A nanobody against a YCII-related domain

The nanobody covers a largely hydrophobic surface on a YCII-related domain-containing protein from Lichenibacterium: the face of several strands, a neighbouring helix and the C-terminal tail. All structures and binding effects here are predictions from computer-built interfaces, not measurements.

Target sequence: MERGGWKFWCRRQERLLCYIVATDDCAEAEKGLRNHDPFAEVLDVERVPDKVFALLDMKPGQVTGWSTMSW

Starting nanobody: QVQLQESGGGTVQPGGSLKLSCSAAPELAALANAMGWFRQAPGQEREFVAGIYAFGGRTYYADSVKGRFTISRDNAMNAVYLQMNSVKAEDTAVYYCAAIVRGIGSWSPEDYDYWGQGTQVTVSS

Predicted structure:
Amino acid sequence: MERGGWKFWCRRQERLLCYIVATDDCAEAEKGLRNHDPFAEVLDVERVPDKVFALLDMKPGQVTGWSTMSW
Amino acid sequence: QVQLQESGGGTVQPGGSLKLSCSAAPELAALANAMGWFRQAPGQEREFVAGIYAFGGRTYYADSVKGRFTISRDNAMNAVYLQMNSVKAEDTAVYYCAAIVRGIGSWSPEDYDYWGQGTQVTVSS
Repeated sequence: MERGGWKFWCRRQERLLCYIVATDDCAEAEKGLRNHDPFAEVLDVERVPDKVFALLDMKPGQVTGWSTMSW
Repeated sequence: QVQLQESGGGTVQPGGSLKLSCSAAPELAALANAMGWFRQAPGQEREFVAGIYAFGGRTYYADSVKGRFTISRDNAMNAVYLQMNSVKAEDTAVYYCAAIVRGIGSWSPEDYDYWGQGTQVTVSS
């Protein structure tokens, strides 16, 4: 069984956003993202291996993210 | 564990060319939202040289190197390169590779989460 999570590149108004979701199933990860930020428009989705969660000090099911003005 | 490793430093004559490489560990390469090059001359602060965004691949450069240096990325090799052309004496420095994971992009060294150990570039006639 592959373990990991998902990186979502999103847009909200003038901001580019990057979300990491520590949830193995893609559909469940997207639900977690929607619950966290219901207005973000998903631009791209990338698989990330579970080793990235240690780098970010993330717990299972956690959503973390960053944004920048105008992309 | 080594997350970023620079290579390709050395001595080059003024006006010459040199190519630096930065290898990223696979998990860092998957997570990094930007990678870039900084440099530090003796007695100076680290200064931004060039950067590349993971999303969209846009590049950005310090004014002092614009037109002379080119940053590029090879996703298959988890590597970032700095092609240095028309080098000048003031380009002499230790060059550092760096990556942002907790953000998207920046010119400021305090926003970079991972750093290599550096590679020396010396421009000498």

Residues are numbered sequentially along each chain, not by an antibody scheme. Every edit is to the binder, and each design is built on the best design so far.

Design 1. Arginine goes in place of Leu31 in CDR1, and threonine in place of Gly103 in CDR3. Leu31 nestles against the target's Ile20, Val52, Leu55 and Leu56, with a backbone hydrogen bond to Lys7, while Gly103 grazes the target's Trp66. How does this design fare against the start? Result: far worse in the prediction, with no reliable placement on the target. A charge among hydrophobic side chains is a likely cause, though threonine may also crowd CDR3.

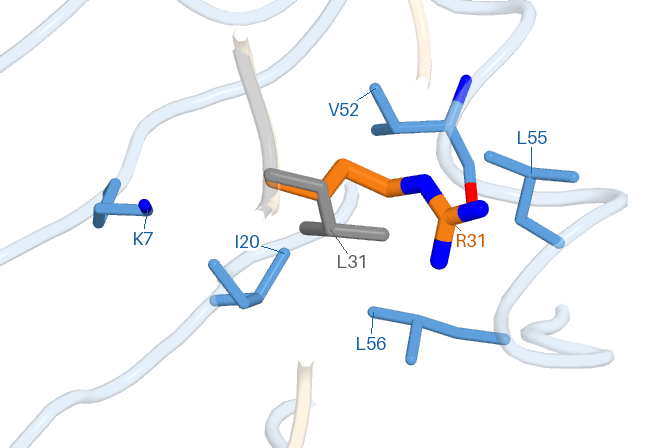
Arginine in place of Leu31, laid onto the earlier pose near the target's Lys7, Ile20, Val52, Leu55 and Leu56, with the old side chain gray, the new one orange and target residues blue. Throughout, dashed lines are the polar contacts of just the one model drawn; only those that persist from model to model count as bonds in the text.

Design 2. Threonine goes in place of Tyr53 in CDR2, and arginine in place of Ile104 in CDR3. Tyr53 rests on the target's Trp71, and Ile104 on its Trp9, Leu16, Leu17, Cys18, Ser67 and Thr68. Is predicted binding lower or higher? Result: much lower. Thr53 still reaches Trp71, but Arg104 finds no lasting partner, and the binder's Leu31 and Arg102 lose hydrogen bonds. Despite new contacts elsewhere, giving up a central hydrophobic anchor probably costs too much.

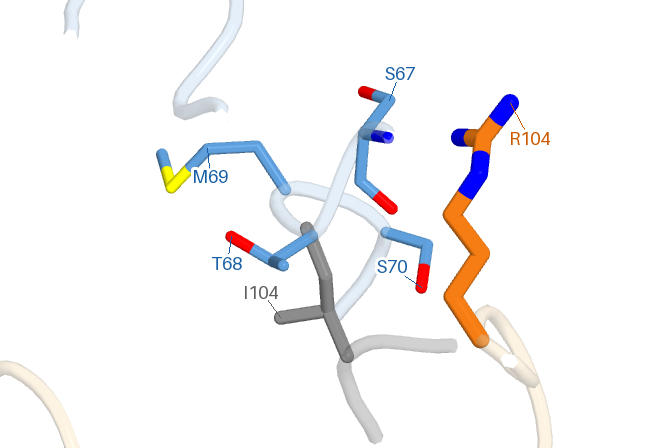
Arginine in place of Ile104, with the old binder laid onto the new pose, beside target residues Ser67 to Ser70.

Design 3. Tyrosine goes in place of Ala32 and aspartate in place of Asn33, both in CDR1. Ala32 brushes the target's Lys7, while Asn33 hydrogen-bonds to that lysine and leans on Trp9. Were the binder to carry both, how would it fare? Result: likely far worse. Tyr32 makes only glancing contact, and Asp33 turns to the target's Trp66 and Thr68. The hydrogen bonds to the target's Lys7 from positions 31 and 33, and to its Leu55 from Arg102, disappear, which suggests a disturbed fit.

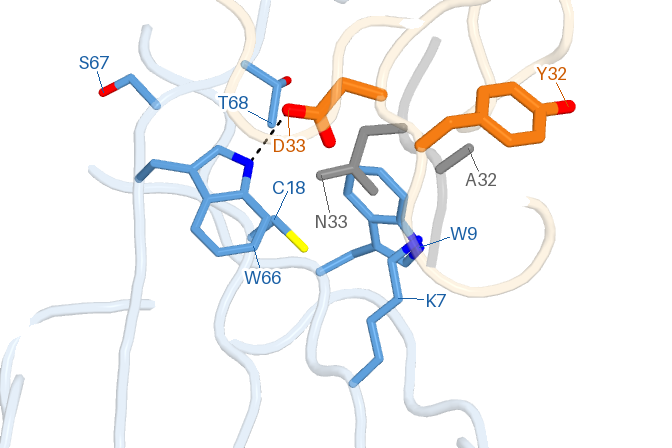
Tyrosine in place of Ala32 and aspartate in place of Asn33, with the target's Lys7, Trp9, Trp66 and Thr68.

Design 4. Glutamate goes in place of Leu31, which lies against the target's helix, and isoleucine in place of Phe55, whose CDR2 ring meets the target's Trp9, Leu16, Leu43 and Trp71. Do these edits hurt binding? Result: yes, the predicted loss is large, and no dependable pose emerges. Burying a charge of either sign at 31 is probably costly, though the missing ring could matter as much.

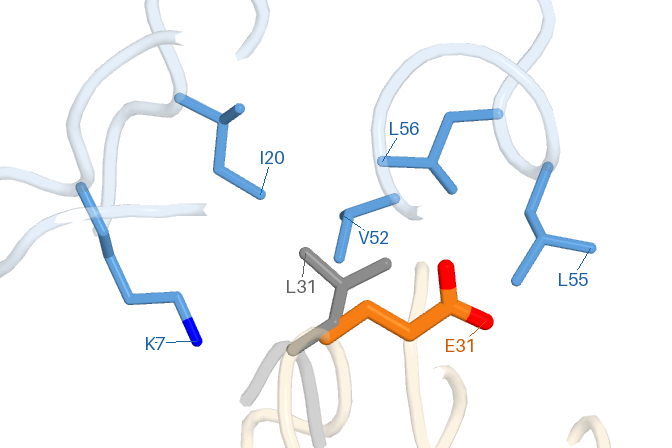
Glutamate in place of Leu31, with the target's Lys7, Ile20, Val52, Leu55 and Leu56.

Design 5. Tyrosine goes in place of Phe55, the ring beside the target's Trp9 and Leu43, and serine in place of Gly103, at the edge of the target's Trp66. Are they tolerated without loss of affinity? Result: no, predicted affinity falls sharply. Tyr55 keeps its target neighbours except Trp71, Ser103 still only skims Trp66, and the binder's Arg102 gains a backbone hydrogen bond to Trp66. These small shifts do not explain the drop. Perhaps a hydroxyl is poorly accommodated, or the loop needs glycine's flexibility.

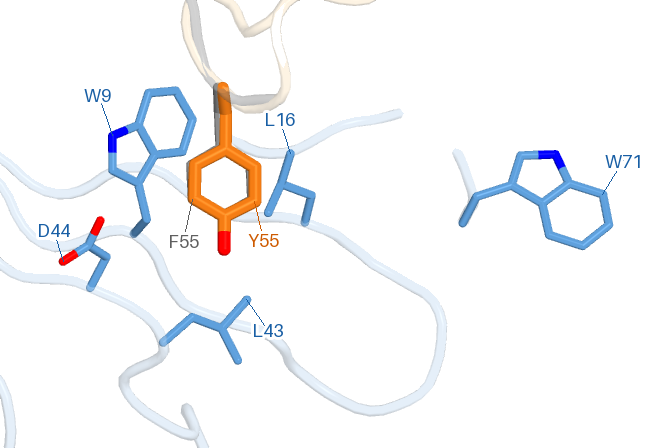
Tyrosine in place of Phe55, with the target's Trp9, Leu16, Leu43, Asp44 and Trp71.

Design 6. Phenylalanine goes in place of Glu27, which lies along the target's Lys51 and Leu55, and glycine in place of Asn33, the partner of the target's Lys7 and Trp9. Keep or toss? Result: toss, since predicted binding is far worse and the pose uncertain. Glycine cannot make asparagine's side-chain hydrogen bond, and phenylalanine removes a negative charge near a lysine, so either could be responsible.

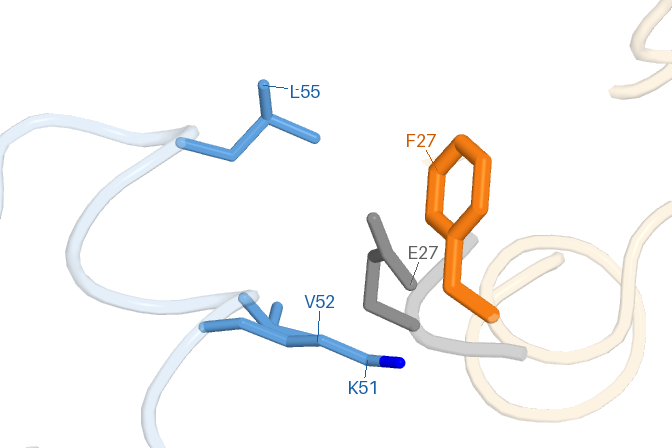
Phenylalanine in place of Glu27, with the target's Lys51, Val52 and Leu55.

Design 7. Alanine goes in place of Leu28 in CDR1, and threonine in place of Val101 in CDR3. Leu28 just reaches the target's Leu55, and Val101 its Leu56 and Trp66. How does this design compare with the best design so far, still the start? Result: it is predicted to fare far worse, without a trustworthy pose. Such light contacts hardly account for that, so these hydrophobic residues may help hold the loops in shape.

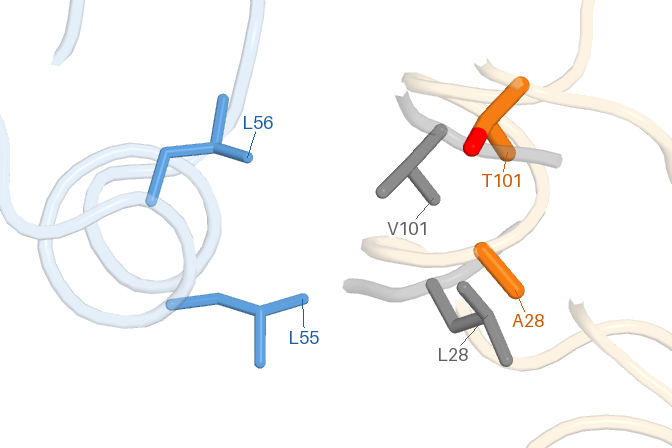
Alanine in place of Leu28 and threonine in place of Val101, with the target's Leu55 and Leu56.

Design 8. Isoleucine goes in place of Ala54 in CDR2, and arginine in place of Trp107 in CDR3. Neither old residue is in steady touch with the target. Is predicted binding lower or higher? Result: higher, and both edits are carried forward in a new best design so far. Neither new side chain holds a contact either, so the gain is unexplained. An effect on loop shape is possible.

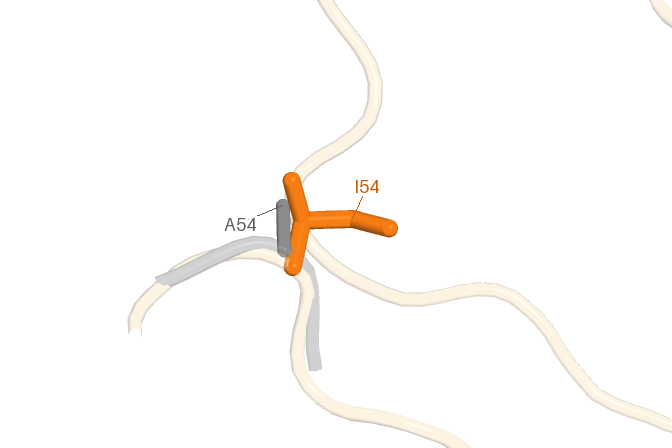
Isoleucine in place of Ala54, with no target residue near enough to be drawn.

Design 9. Valine goes in place of Leu31, which spans the target's Ile20, Val52, Leu55 and Leu56, and methionine in place of Arg58, a CDR2 residue with no regular target partner. How would a binder with these edits fare? Result: likely far worse than design 8. Val31 retains only Val52, and Met58 stays clear of the target. The target's Leu55 trades the binder's Glu27 and its hydrogen bond with Arg102 for contacts with Leu28 and Tyr114. That rearrangement may matter more than side-chain size, and an effect of losing Arg58 cannot be excluded.

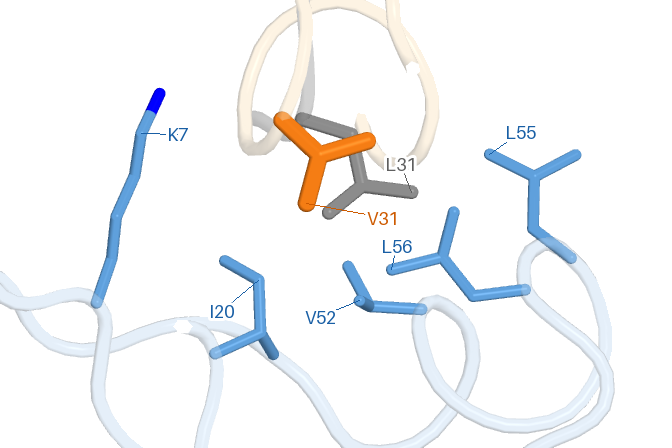
Valine in place of Leu31, with the target's Lys7, Ile20, Val52, Leu55 and Leu56.

Design 10. Isoleucine goes in place of Arg102 and lysine in place of Tyr114, both in CDR3. Arg102 hydrogen-bonds to the backbone of the target's Leu55 and lies against Leu56 and Trp66, while Tyr114 only brushes that same Leu55. Does the pair hurt binding? Result: yes, badly in the prediction, which yields no settled complex. Isoleucine has no side-chain donor to replace arginine's, a plausible cause, although the lysine may contribute.

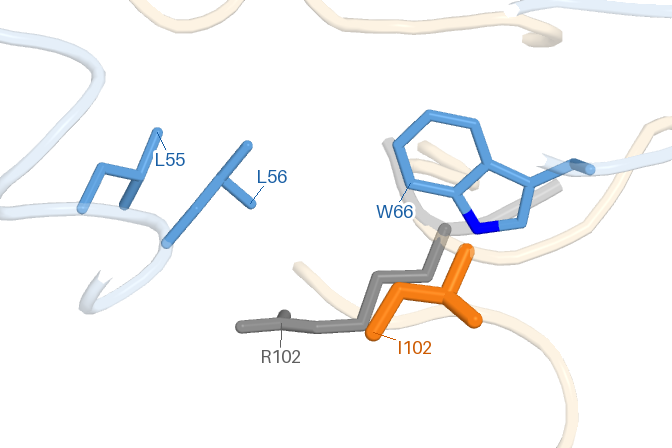
Isoleucine in place of Arg102, with the target's Leu55, Leu56 and Trp66.

Design 11. Isoleucine goes in place of Leu31, against the target's helix, and threonine in place of Tyr53, against the target's Trp71. Are they tolerated without loss of affinity? Result: yes, predicted affinity even improves, and both join the best design so far. Ile31 keeps the target's Val52, Leu55 and Leu56 but gives up Ile20 and Lys7. Thr53 still meets Trp71, now joined by the binder's Ala34 and framework Phe48, and the binder's Asn33 gains the target's Cys18. A smaller residue at 53 may let the tail settle closer, though neither edit is isolated. Threonine's presence here also points to Arg104 as the trouble in design 2.

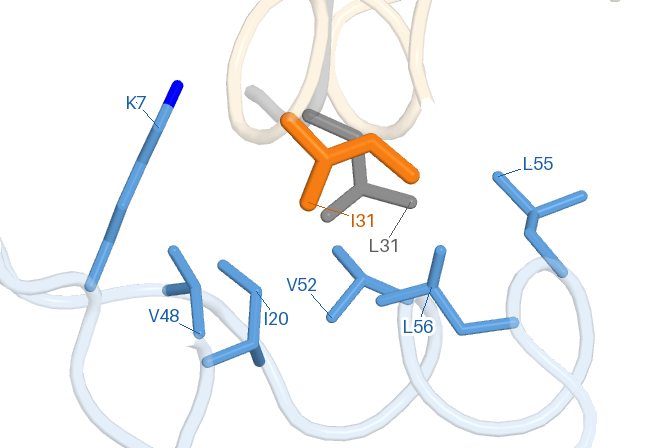
Isoleucine in place of Leu31, with the target's Lys7, Ile20, Val48, Val52, Leu55 and Leu56.

Design 12. Arginine goes in place of Asn33, which hydrogen-bonds to the target's Lys7 and touches Trp9 and Cys18. Tyrosine goes in place of Gly105 in CDR3, whose backbone pairs with that of the target's Ser70. Keep or toss? Result: toss, as predicted binding worsens greatly and no convincing pose is found. A long, positive side chain seems ill suited to a snug site beside a lysine, but tyrosine adds bulk too.

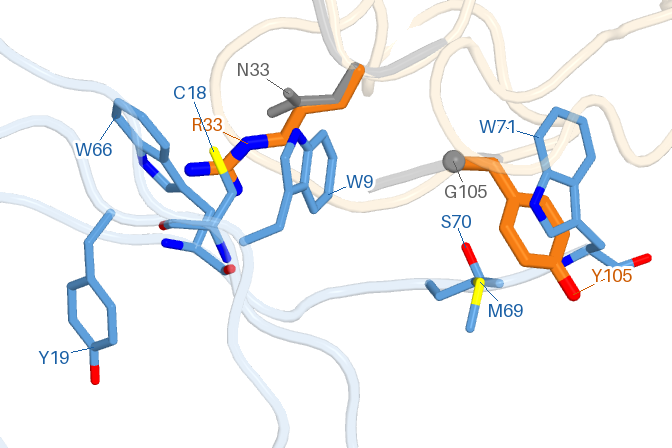
Arginine in place of Asn33 and tyrosine in place of Gly105, laid onto the earlier pose near the target's Trp9, Cys18, Ser70 and Trp71.

Design 13. Valine goes in place of Phe55, now resting on the target's Trp9, Leu16 and Leu43, and threonine in place of Gly103, which skims the target's Trp66 and Thr68. How does this design fare against design 11? Result: far worse by prediction, and its position on the target is unresolved. Valine probably cannot cover the patch as a flat ring does, and position 103 may have little room for a side chain.

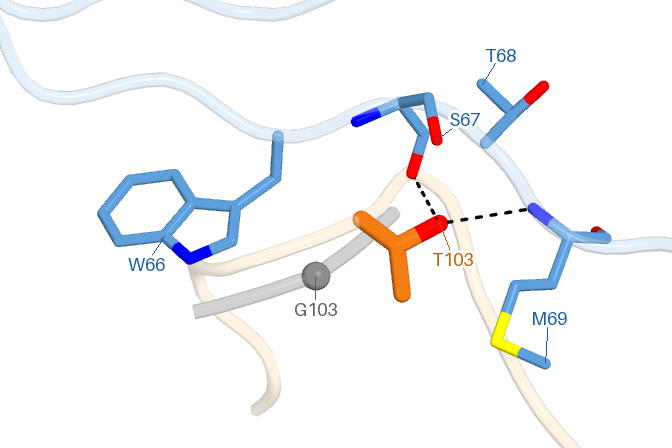
Threonine in place of Gly103, with target residues Trp66 to Met69.

Design 14. Methionine goes in place of Phe55, on the target's strands, and asparagine in place of Arg102, which links the target's Leu55 backbone and Trp66. Is predicted binding lower or higher? Result: much lower, with no credible pose. Methionine is hydrophobic but lacks a rigid face, and asparagine can donate a hydrogen bond but lacks arginine's reach. Either shortfall might suffice.

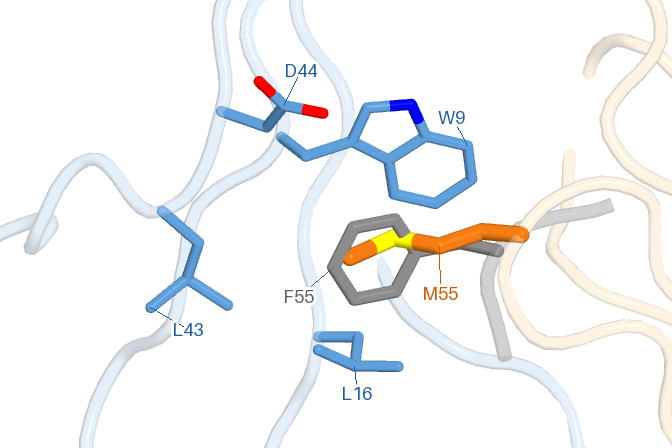
Methionine in place of Phe55, with the target's Trp9, Leu16, Leu43 and Asp44.

Design 15. Alanine goes in place of Ile31, which touches the target's Val52, Leu55 and Leu56, and tyrosine in place of Gly105, the backbone partner of the target's Ser70. How would this binder fare? Result: likely on par with design 11, which remains the best design so far. Ala31 keeps Val52 and regains the backbone bond to the target's Lys7, while Tyr105 holds no contact. The binder's Ala34 and Phe48 leave the target's Trp71, but Arg58 takes hold of it, and Val101 meets the target's Leu56. These gains may offset the losses. Position 31 thus need not be large, and Arg33 becomes the likelier problem in design 12.

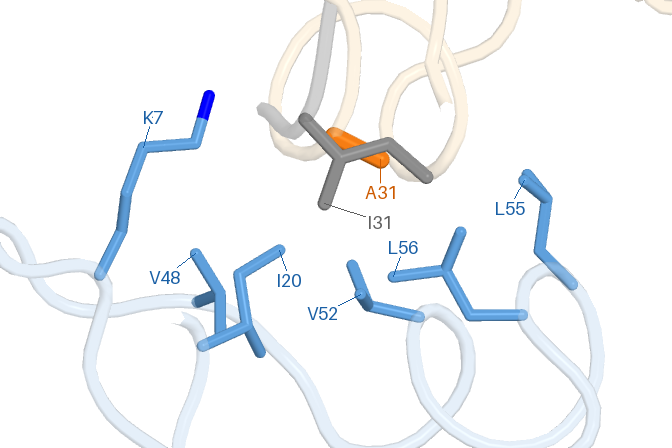
Alanine in place of Ile31, with the target's Lys7, Ile20, Val48, Val52, Leu55 and Leu56.

Design 16. Leucine goes in place of Thr53, beside the target's Trp71, and leucine in place of Ile104, which touches the target's Trp9 and Trp66 through Met69, with a backbone hydrogen bond to Thr68. Do these edits hurt binding? Result: no, they are predicted to help, and both are kept. Leu53 meets the target's Met69 instead of Trp71. Leu104 preserves the backbone bond and reaches the target's Leu16, while the binder's Val101 gains the target's Leu56. A closer hydrophobic fit is the likely reason, though the credit cannot be divided.

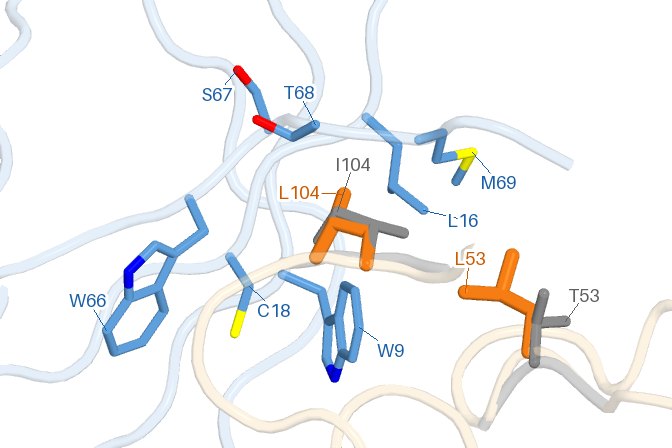
Leucine in place of both Thr53 and Ile104, with the target's Trp9, Leu16, Trp66, Thr68 and Met69.

Design 16 is the best overall, with a confidently modelled interface and predicted binding far better than the start's. It differs from the start at Ile31, Leu53, Ile54, Leu104 and Arg107.

Final nanobody: QVQLQESGGGTVQPGGSLKLSCSAAPELAAIANAMGWFRQAPGQEREFVAGILIFGGRTYYADSVKGRFTISRDNAMNAVYLQMNSVKAEDTAVYYCAAIVRGLGSRSPEDYDYWGQGTQVTVSS

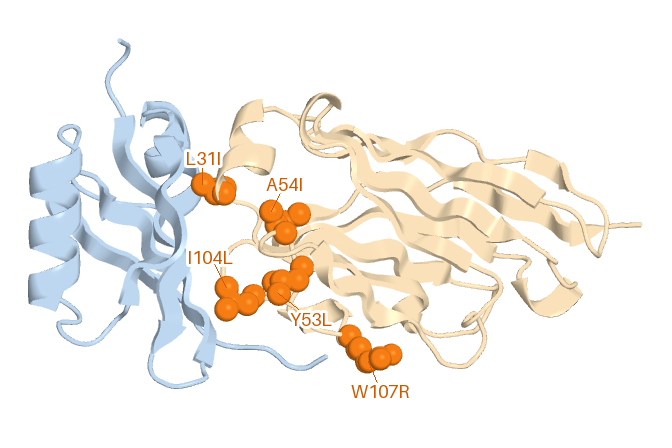
The whole final complex, with the target pale blue, the binder pale orange and the side chains that differ from the start as orange spheres.

What does this target want from a binder? The predictions favor nonpolar side chains at three sites: isoleucine at 31 against the target's helix, phenylalanine at 55 over its Trp9, Leu16 and Leu43, and leucine at 104 between its strands and tail. Around these, they favor Asn33 bonding to the target's Lys7 and Arg102 reaching the backbone of its Leu55. In the final model, the binder holds the tail through Leu53 against Met69, hydrogen bonds from positions 104 to 107, and Ala34, Phe48, Tyr60 and Arg107 around the target's Trp71.

The predictions disfavor charge at 31 or 104, and every design that replaces Asn33, Phe55, Arg102 or Gly103 fares far worse. Because edits always come in pairs, these warnings are inferences, strongest where a position fares poorly with several different companions.